Changing a minibinder one residue at a time

The target is the phage gp6-like head-tail connector protein from Bacillota.

Target sequence: MDLASGKITIQEVKDYLRIDYEDDDNYISDLIDVSDFYIDKAVGSAYKSLPAYEKIAILVQKKIIKDMYDERSTTVTDRTKQSIIVTTIFENLESAQWET

Starting binder: SKKAVKLLKKIQKELKKDIGDDPDKEDLEAVNDIIKAGIKLLKEGDKKKLEEFAEALEEAIQKYMDASLIALLALQKMYVVVYNYVQQ

Modelled complex:
């Protein structure tokens, strides 16, 4: 069973956003890259070696992408940066470094 | 599965400390019911049902992501335990 994923796909994002057309695919690809960078900067990369934590990271990444998409922005929104929910999940992801 | 059951019971105990007068009481009680279901499924050991349960936990995490911090923390911890059990 291949539950380890790595990077969220454009299709997974489109399913979450309920988009069924291709016009925004390049924009969504940019959002994936920006959100990947933001998460890695905030919590480091240890979570990527633990598949369960990687799954949780994808779930919060979807929220980050949705916030940017709703505002038609390519930068992580102030609402997202200030979210207690997001920062709490980030603390959990950062703790992956102690799960070795 | 004894280790996994112990871990879920620990999460349940920590969650129950916070149910009191919290304005999110109904959400915390709902998460407690989810933990009870997880414990039952771990004792039964049916990995197919546990895989389905893990998928439901992903949906629950997304549902509670903007609602209750305490509920979200419990769901995340439970997800890690169940996911790792299914993976072994």
């Amino acid at each position: 069973m291949d539950l380890a994923s790595g990077k969220i796909t454009i299709q997974e994002v489109k399913d979450y956003l309920r988009i069924d057309y291709e016009d925004d695919d390049n924009y969504i690809s940019d959002l994936i890259d920006v959100s990947d960078f933001y998460i890695d900067k905030a919590v480091g990369s240890a979570y990527k070696s633990l598949p369960a934590y990687e799954k949780i990271a994808i779930l919060v990444q979807k929220k980050i992408i949705k916030d940017m998409y709703d505002e038609r922005s390519t930068t992580v929104t102030d609402r997202t940066k200030q979210s207690i929910i997001v920062t709490t999940i980030f603390e959990n992801l950062e703790s992956a470094q102690w799960e070795t | 599965s004894k280790k996994a059951v112990k871990l879920l019971k620990k999460i349940q105990k920590e969650l129950k400390k916070d149910i009191g007068d919290d304005p999110d009481k109904e959400d915390l009680e709902a998460v407690n019911d989810i933990i009870k279901a997880g414990i039952k499924l771990l004792k039964e050991g049916d990995k197919k049902k546990l895989e389905e349960f893990a998928e439901a936990l992903e949906e629950a995490i997304q549902k509670y992501m903007d609602a209750s911090l305490i509920a979200l923390l419990a769901l995340q911890k439970m997800y890690v335990v169940v996911y790792n059990y299914v993976q072994q």

All structures and binding outcomes here are computed predictions, not measurements.

The starting design is our first baseline, and the model cannot place it reliably on the target, so its residues have no contacts to go by. What happens with V80W, which puts a large aromatic side chain on the binder's fourth helix?

Prediction: The mutant is a poorer predicted binder. Its placement is also uncertain, so contacts cannot tell us why.

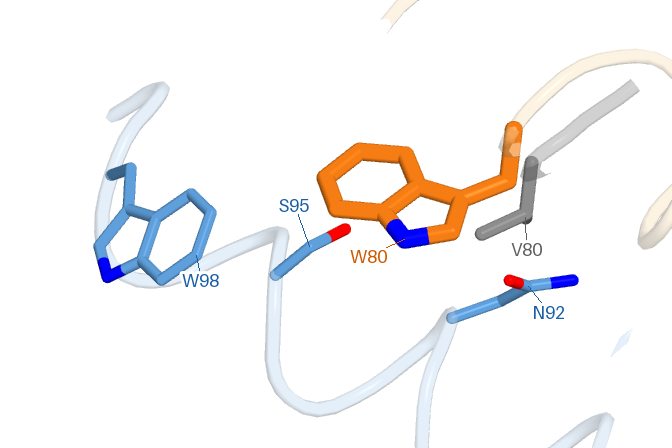
V80W near target Asn92, Ser95 and Trp98, with the old binder laid onto the new pose, the old side chain gray, the new one orange and target residues blue. Dashes in these pictures mark polar contacts in a single prediction; some don't hold up in repeat predictions, and the text doesn't count them.

What about E58L, which trades a negative charge on the binder's third helix for a hydrophobic side chain?

Prediction: It scores level with the baseline and is not kept. No definite binding arrangement emerges.

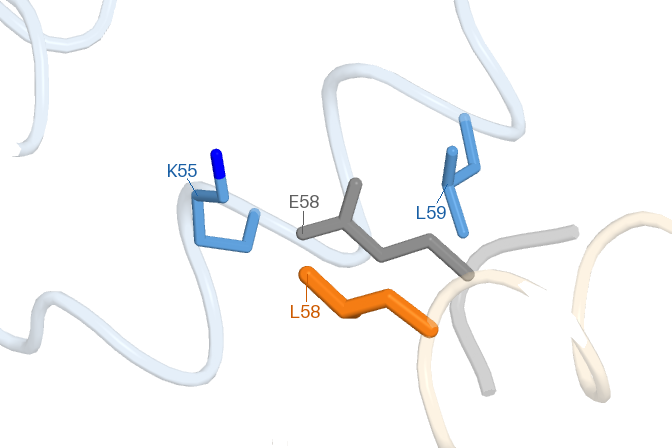
E58L, with target Lys55 and Leu59.

Back on the fourth helix, how does Q76W fare, replacing a flexible amide with a broad, rigid ring system?

Prediction: Predicted affinity decreases. Tryptophan may be too bulky here, though with the complex still unresolved that is a guess.

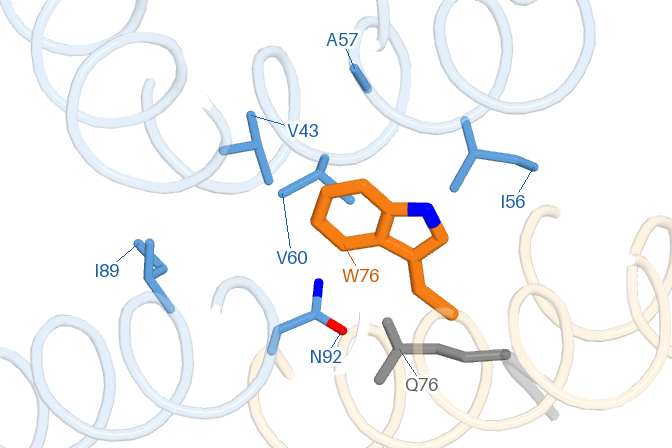
Q76W, with target Val43, Ile56, Ala57, Val60, Ile89 and Asn92.

The binder's Asp66 lies in the loop between its third and fourth helices. What follows from making it hydrophobic with D66L?

Prediction: This mutant scores below the baseline, again without a dependable placement. Aspartate often suits turns, so leucine may fit the loop less well.

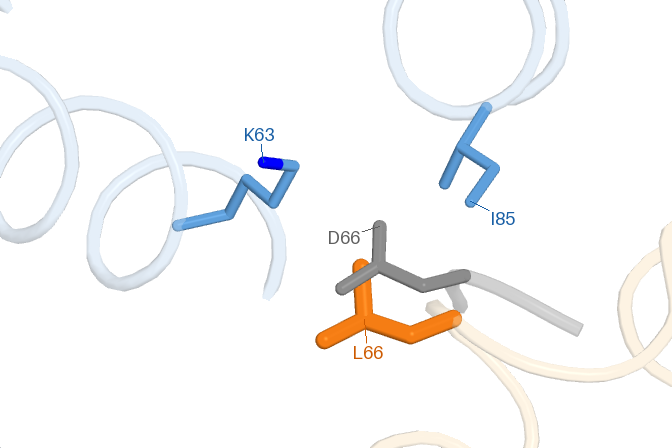
D66L, with target Lys63 and Ile85.

Suppose the third helix keeps its charge at position 58, but on a side chain one carbon shorter. What does E58D do?

Prediction: By the model, it is less likely to bind. There are no trustworthy contacts to explain the decline.

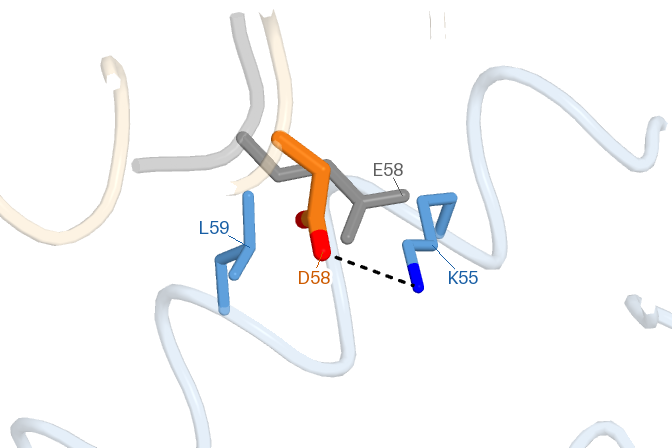
E58D, with target Lys55 and Leu59.

Near the start of the binder's fourth helix, L69Q swaps a hydrophobic side chain for a polar one. Does that matter?

Prediction: The score is about the same, and the baseline stays. The mutant does take up a defined position, with Gln69 against target Ile84 and Thr88 and hydrogen-bonded to the latter. Plausible contacts alone do not guarantee a gain.

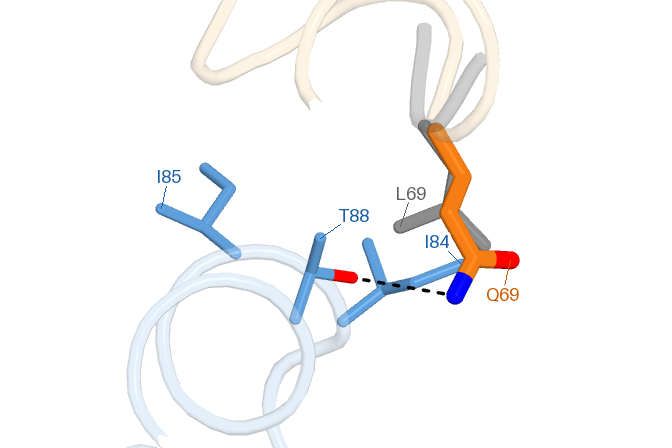
L69Q, with target Ile84, Ile85 and Thr88.

Further along that helix, what if Y79I exchanges an aromatic ring for a smaller, branched side chain?

Prediction: The mutant is inferior by the score. It finds no settled position, so we can only suspect that the ring is useful.

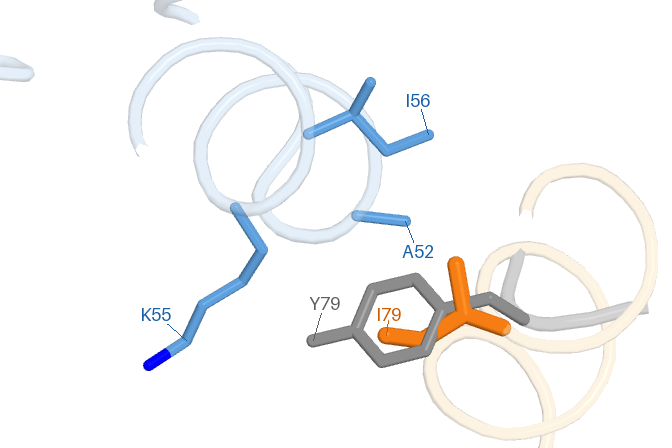
Y79I, with target Ala52, Lys55 and Ile56.

At the far end of the fourth helix, Q87F replaces an amide with an aromatic ring. What would you expect?

Prediction: It is a better predicted binder and becomes the baseline. The complex now has a defined arrangement, yet Phe87 makes no consistent contact with the target. The effect may be indirect, since its own contacts do not explain it.

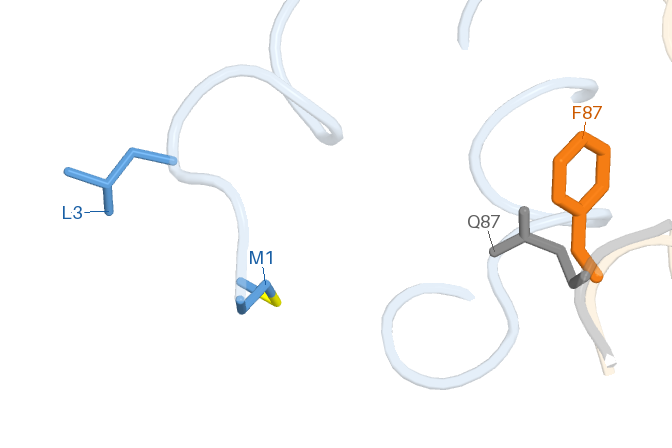
Q87F, with target Met1 and Leu3.

In this baseline, Gln62 on the binder's third helix rests against target Tyr16 and Leu59 and hydrogen-bonds to the Leu59 backbone. How does Q62L compare?

Prediction: Predicted affinity is essentially unchanged, and glutamine stays. Leucine keeps only the packing against target Leu59, which suggests that the hydrogen bond is dispensable or that a more hydrophobic contact makes up for it.

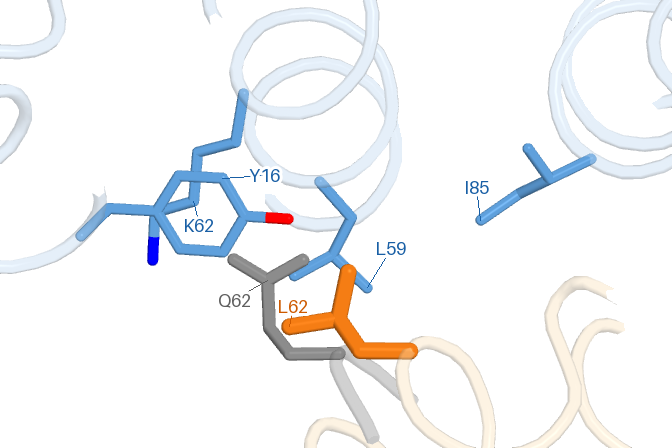
Q62L, with target Tyr16, Leu59, Lys62 and Ile85.

The binder's Val80 touches target Tyr53. What comes of adding one carbon with V80I?

Prediction: The two designs score alike, so valine remains. Isoleucine reaches target Ile56 as well as Tyr53, but the added contact apparently counts for little.

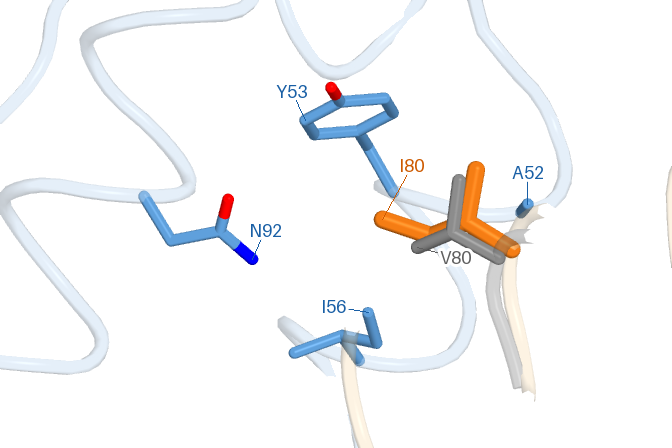
V80I, with target Ala52, Tyr53, Ile56 and Asn92.

The binder's Glu58 only grazes target Lys55 and Leu59. What happens when E58N makes it shorter and neutral?

Prediction: The mutant scores below the baseline, and its placement becomes uncertain. Aspartate also did poorly here while leucine was tolerated, so the trouble may be a short polar side chain more than the loss of charge.

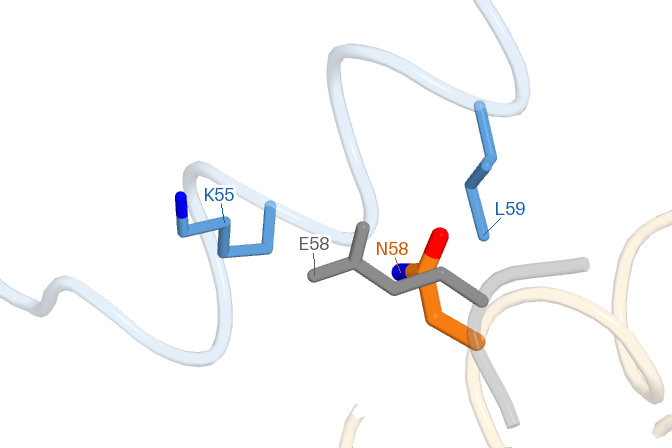
E58N, with target Lys55 and Leu59.

Gln76 on the binder's fourth helix lies against target Ile56. How does Q76M do, with a side chain of similar length that is nonpolar?

Prediction: Predicted affinity increases, and the change joins Q87F in the baseline. Met76 touches target Ile56, Ile89 and Trp98, although binder Leu72 loses its contact with Ile89. A flexible hydrophobic chain probably suits this patch better than either a polar amide or the bulky tryptophan tried earlier.

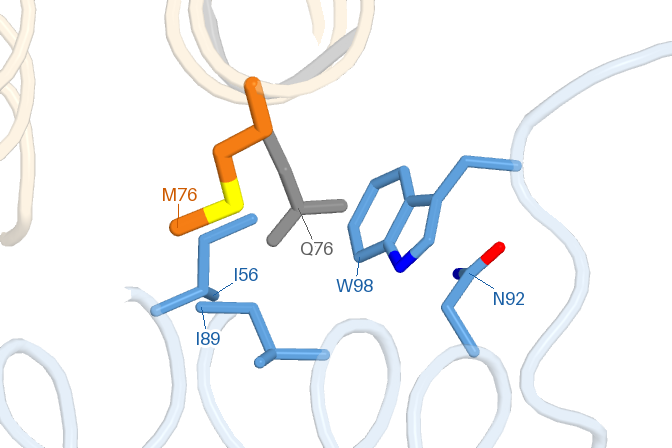
Q76M, with target Ile56, Ile89, Asn92 and Trp98.

Two turns along the same helix, the binder's Tyr83 covers target Pro51, Ala52 and Lys55. What does Y83T do, keeping a hydroxyl but no ring?

Prediction: This is a far poorer predicted binder, and the model can no longer seat it reliably. Threonine is probably too small to span the surface that the ring covers.

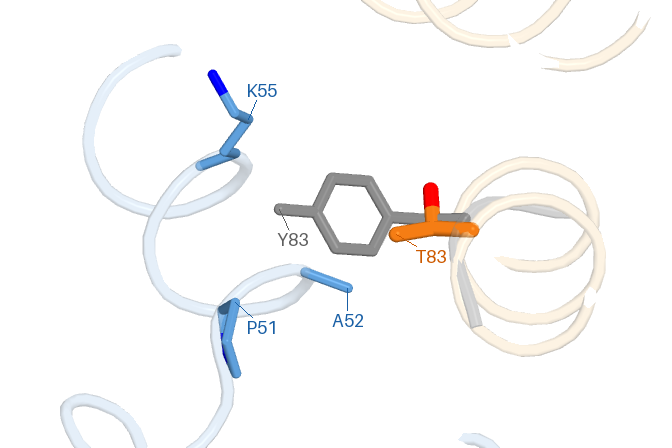
Y83T laid onto the earlier design's pose, with target Pro51, Ala52 and Lys55.

The binder's Gln62 still leans on target Tyr16 and Leu59. What if Q62G removes the side chain?

Prediction: Predicted affinity decreases sharply, and the defined arrangement is lost. Since leucine was tolerated, the likely costs are the missing packing against target Leu59 and glycine's tendency to destabilize a helix.

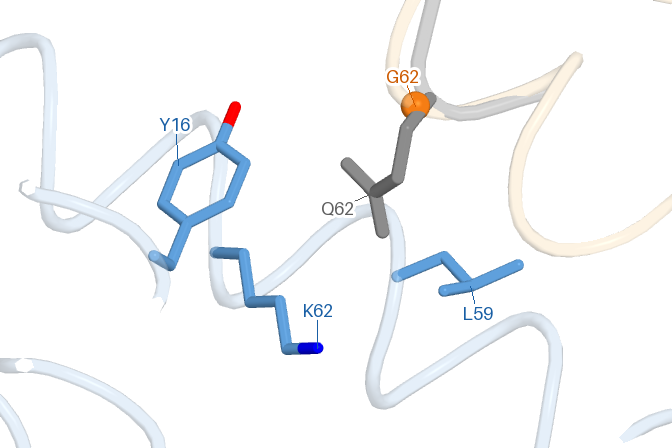
Q62G laid onto the earlier design's pose, with target Tyr16, Leu59 and Lys62.

Return to binder Tyr83, over target Pro51, Ala52 and Lys55. How does Y83L fare, given that leucine is hydrophobic and favors helices?

Prediction: It scores far below the baseline. Leu83 reaches only target Ala52, and binder Tyr79 loses its own contact with that residue. Taken with the threonine result, this points to a need for the ring's reach and flat surface.

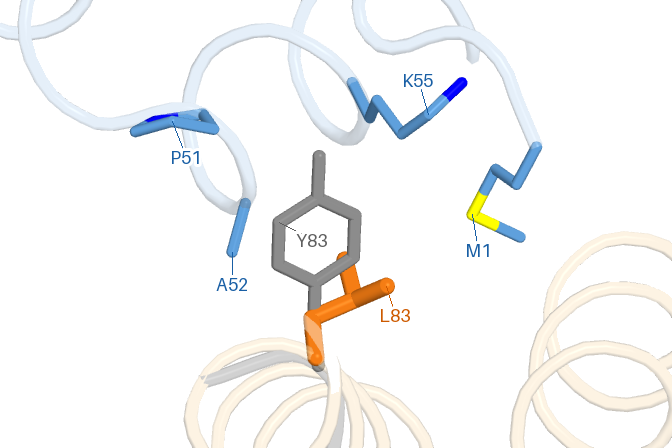
Y83L, with target Met1, Pro51, Ala52 and Lys55.

Leu72, earlier in the binder's fourth helix, touches target Ile85. What follows from L72T, which makes it smaller and more polar?

Prediction: The mutant is superior by the score and is carried forward as the baseline. Thr72 still touches target Ile85, while binder Glu58 gains packing against target Leu59, and binder Met65 against target Ile89. The smaller residue may let the third helix settle more closely onto the target.

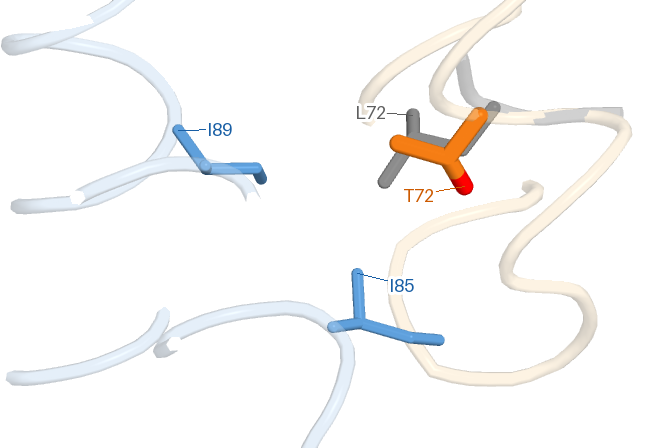
L72T, with target Ile85 and Ile89.

The binder's Tyr79 lies across target Ala52, Lys55 and Ile56. What is the effect of removing its hydroxyl with Y79F?

Prediction: By the model, it is about as likely to bind, and tyrosine is retained. Phenylalanine meets the same residues, so the ring seems to do the work.

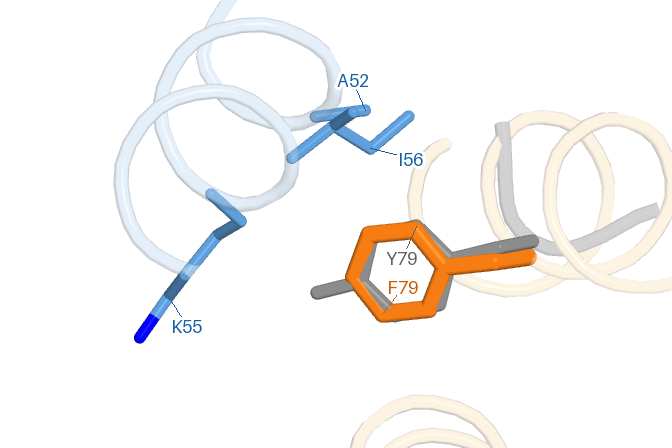
Y79F, with target Ala52, Lys55 and Ile56.

The binder's Met76 now sits against target Ile56 and Ile89. How does the branched side chain of M76L compare?

Prediction: Predicted affinity holds steady, and methionine stays. Leucine keeps both contacts; elsewhere, binder Asp66 gains a salt bridge to target Arg79, and binder Tyr79 loses touch with target Ala52. Either medium-sized hydrophobic residue appears to serve.

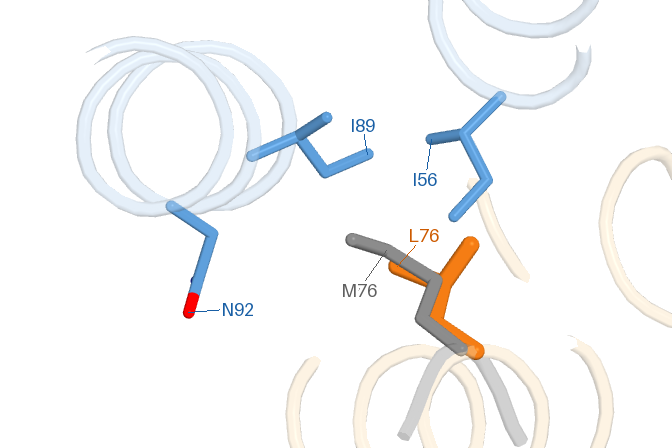
M76L, with target Ile56, Ile89 and Asn92.

Binder Tyr79 touches the target's positively charged Lys55 along with Ala52 and Ile56. What happens when Y79D puts a negative charge there?

Prediction: The mutant is much less likely to bind, by the model, and has no reliable placement. Aspartate probably gives up the ring's packing while bringing charge to a largely nonpolar patch. That reading also fits phenylalanine being tolerated where isoleucine was not.

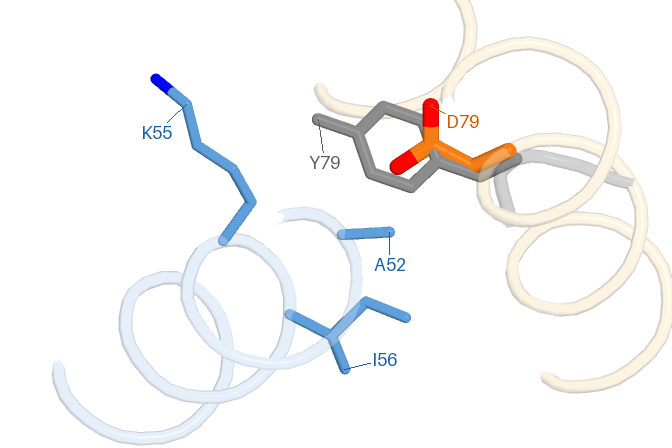
Y79D laid onto the earlier design's pose, with target Ala52, Lys55 and Ile56.

The best design overall carries L72T+Q76M+Q87F. It is a far better predicted binder than the start, and its interface is modelled with confidence.

Final binder: SKKAVKLLKKIQKELKKDIGDDPDKEDLEAVNDIIKAGIKLLKEGDKKKLEEFAEALEEAIQKYMDASLIATLALMKMYVVVYNYVFQ

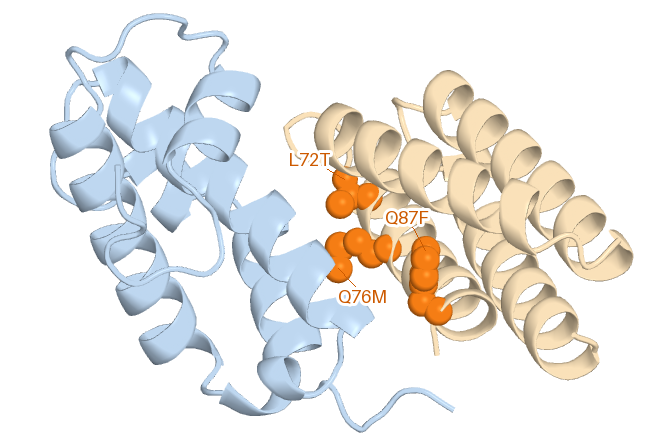
The whole final complex, with the target pale blue, the binder pale orange and the side chains of L72T+Q76M+Q87F as orange spheres.

So what does this target want from a binder? The predictions favor a mostly hydrophobic face built from two helices. On the binder's third helix, Glu58, Ile61, Gln62 and Met65 gather around target Leu59, with Met65 also reaching Val60, Lys63 and Ile89. In the following loop, binder Asp66 forms a salt bridge with target Lys63. The fourth helix sets Leu69, Thr72 and Leu73 against the target's Ile85 and Thr88 patch, Met76 against target Ile56 and Ile89, and Tyr79, Val80 and Tyr83 along the target stretch from Pro51 to Ile56.

On the binder, the predictions favor aromatic rings at 79 and 83, a medium-sized hydrophobic residue at 76, valine or isoleucine at 80, and enough side chain at 62 to pack, as glutamine or leucine provides. They also prefer threonine to leucine at 72 and phenylalanine to glutamine at 87, apparently for indirect reasons. They disfavor short polar residues at 58 and, on the weaker evidence of unsettled complexes, tryptophan at 76 or 80 and leucine at 66. The largest predicted losses, and so the changes most to avoid, are glycine at 62, aspartate at 79 and giving up the ring at 83.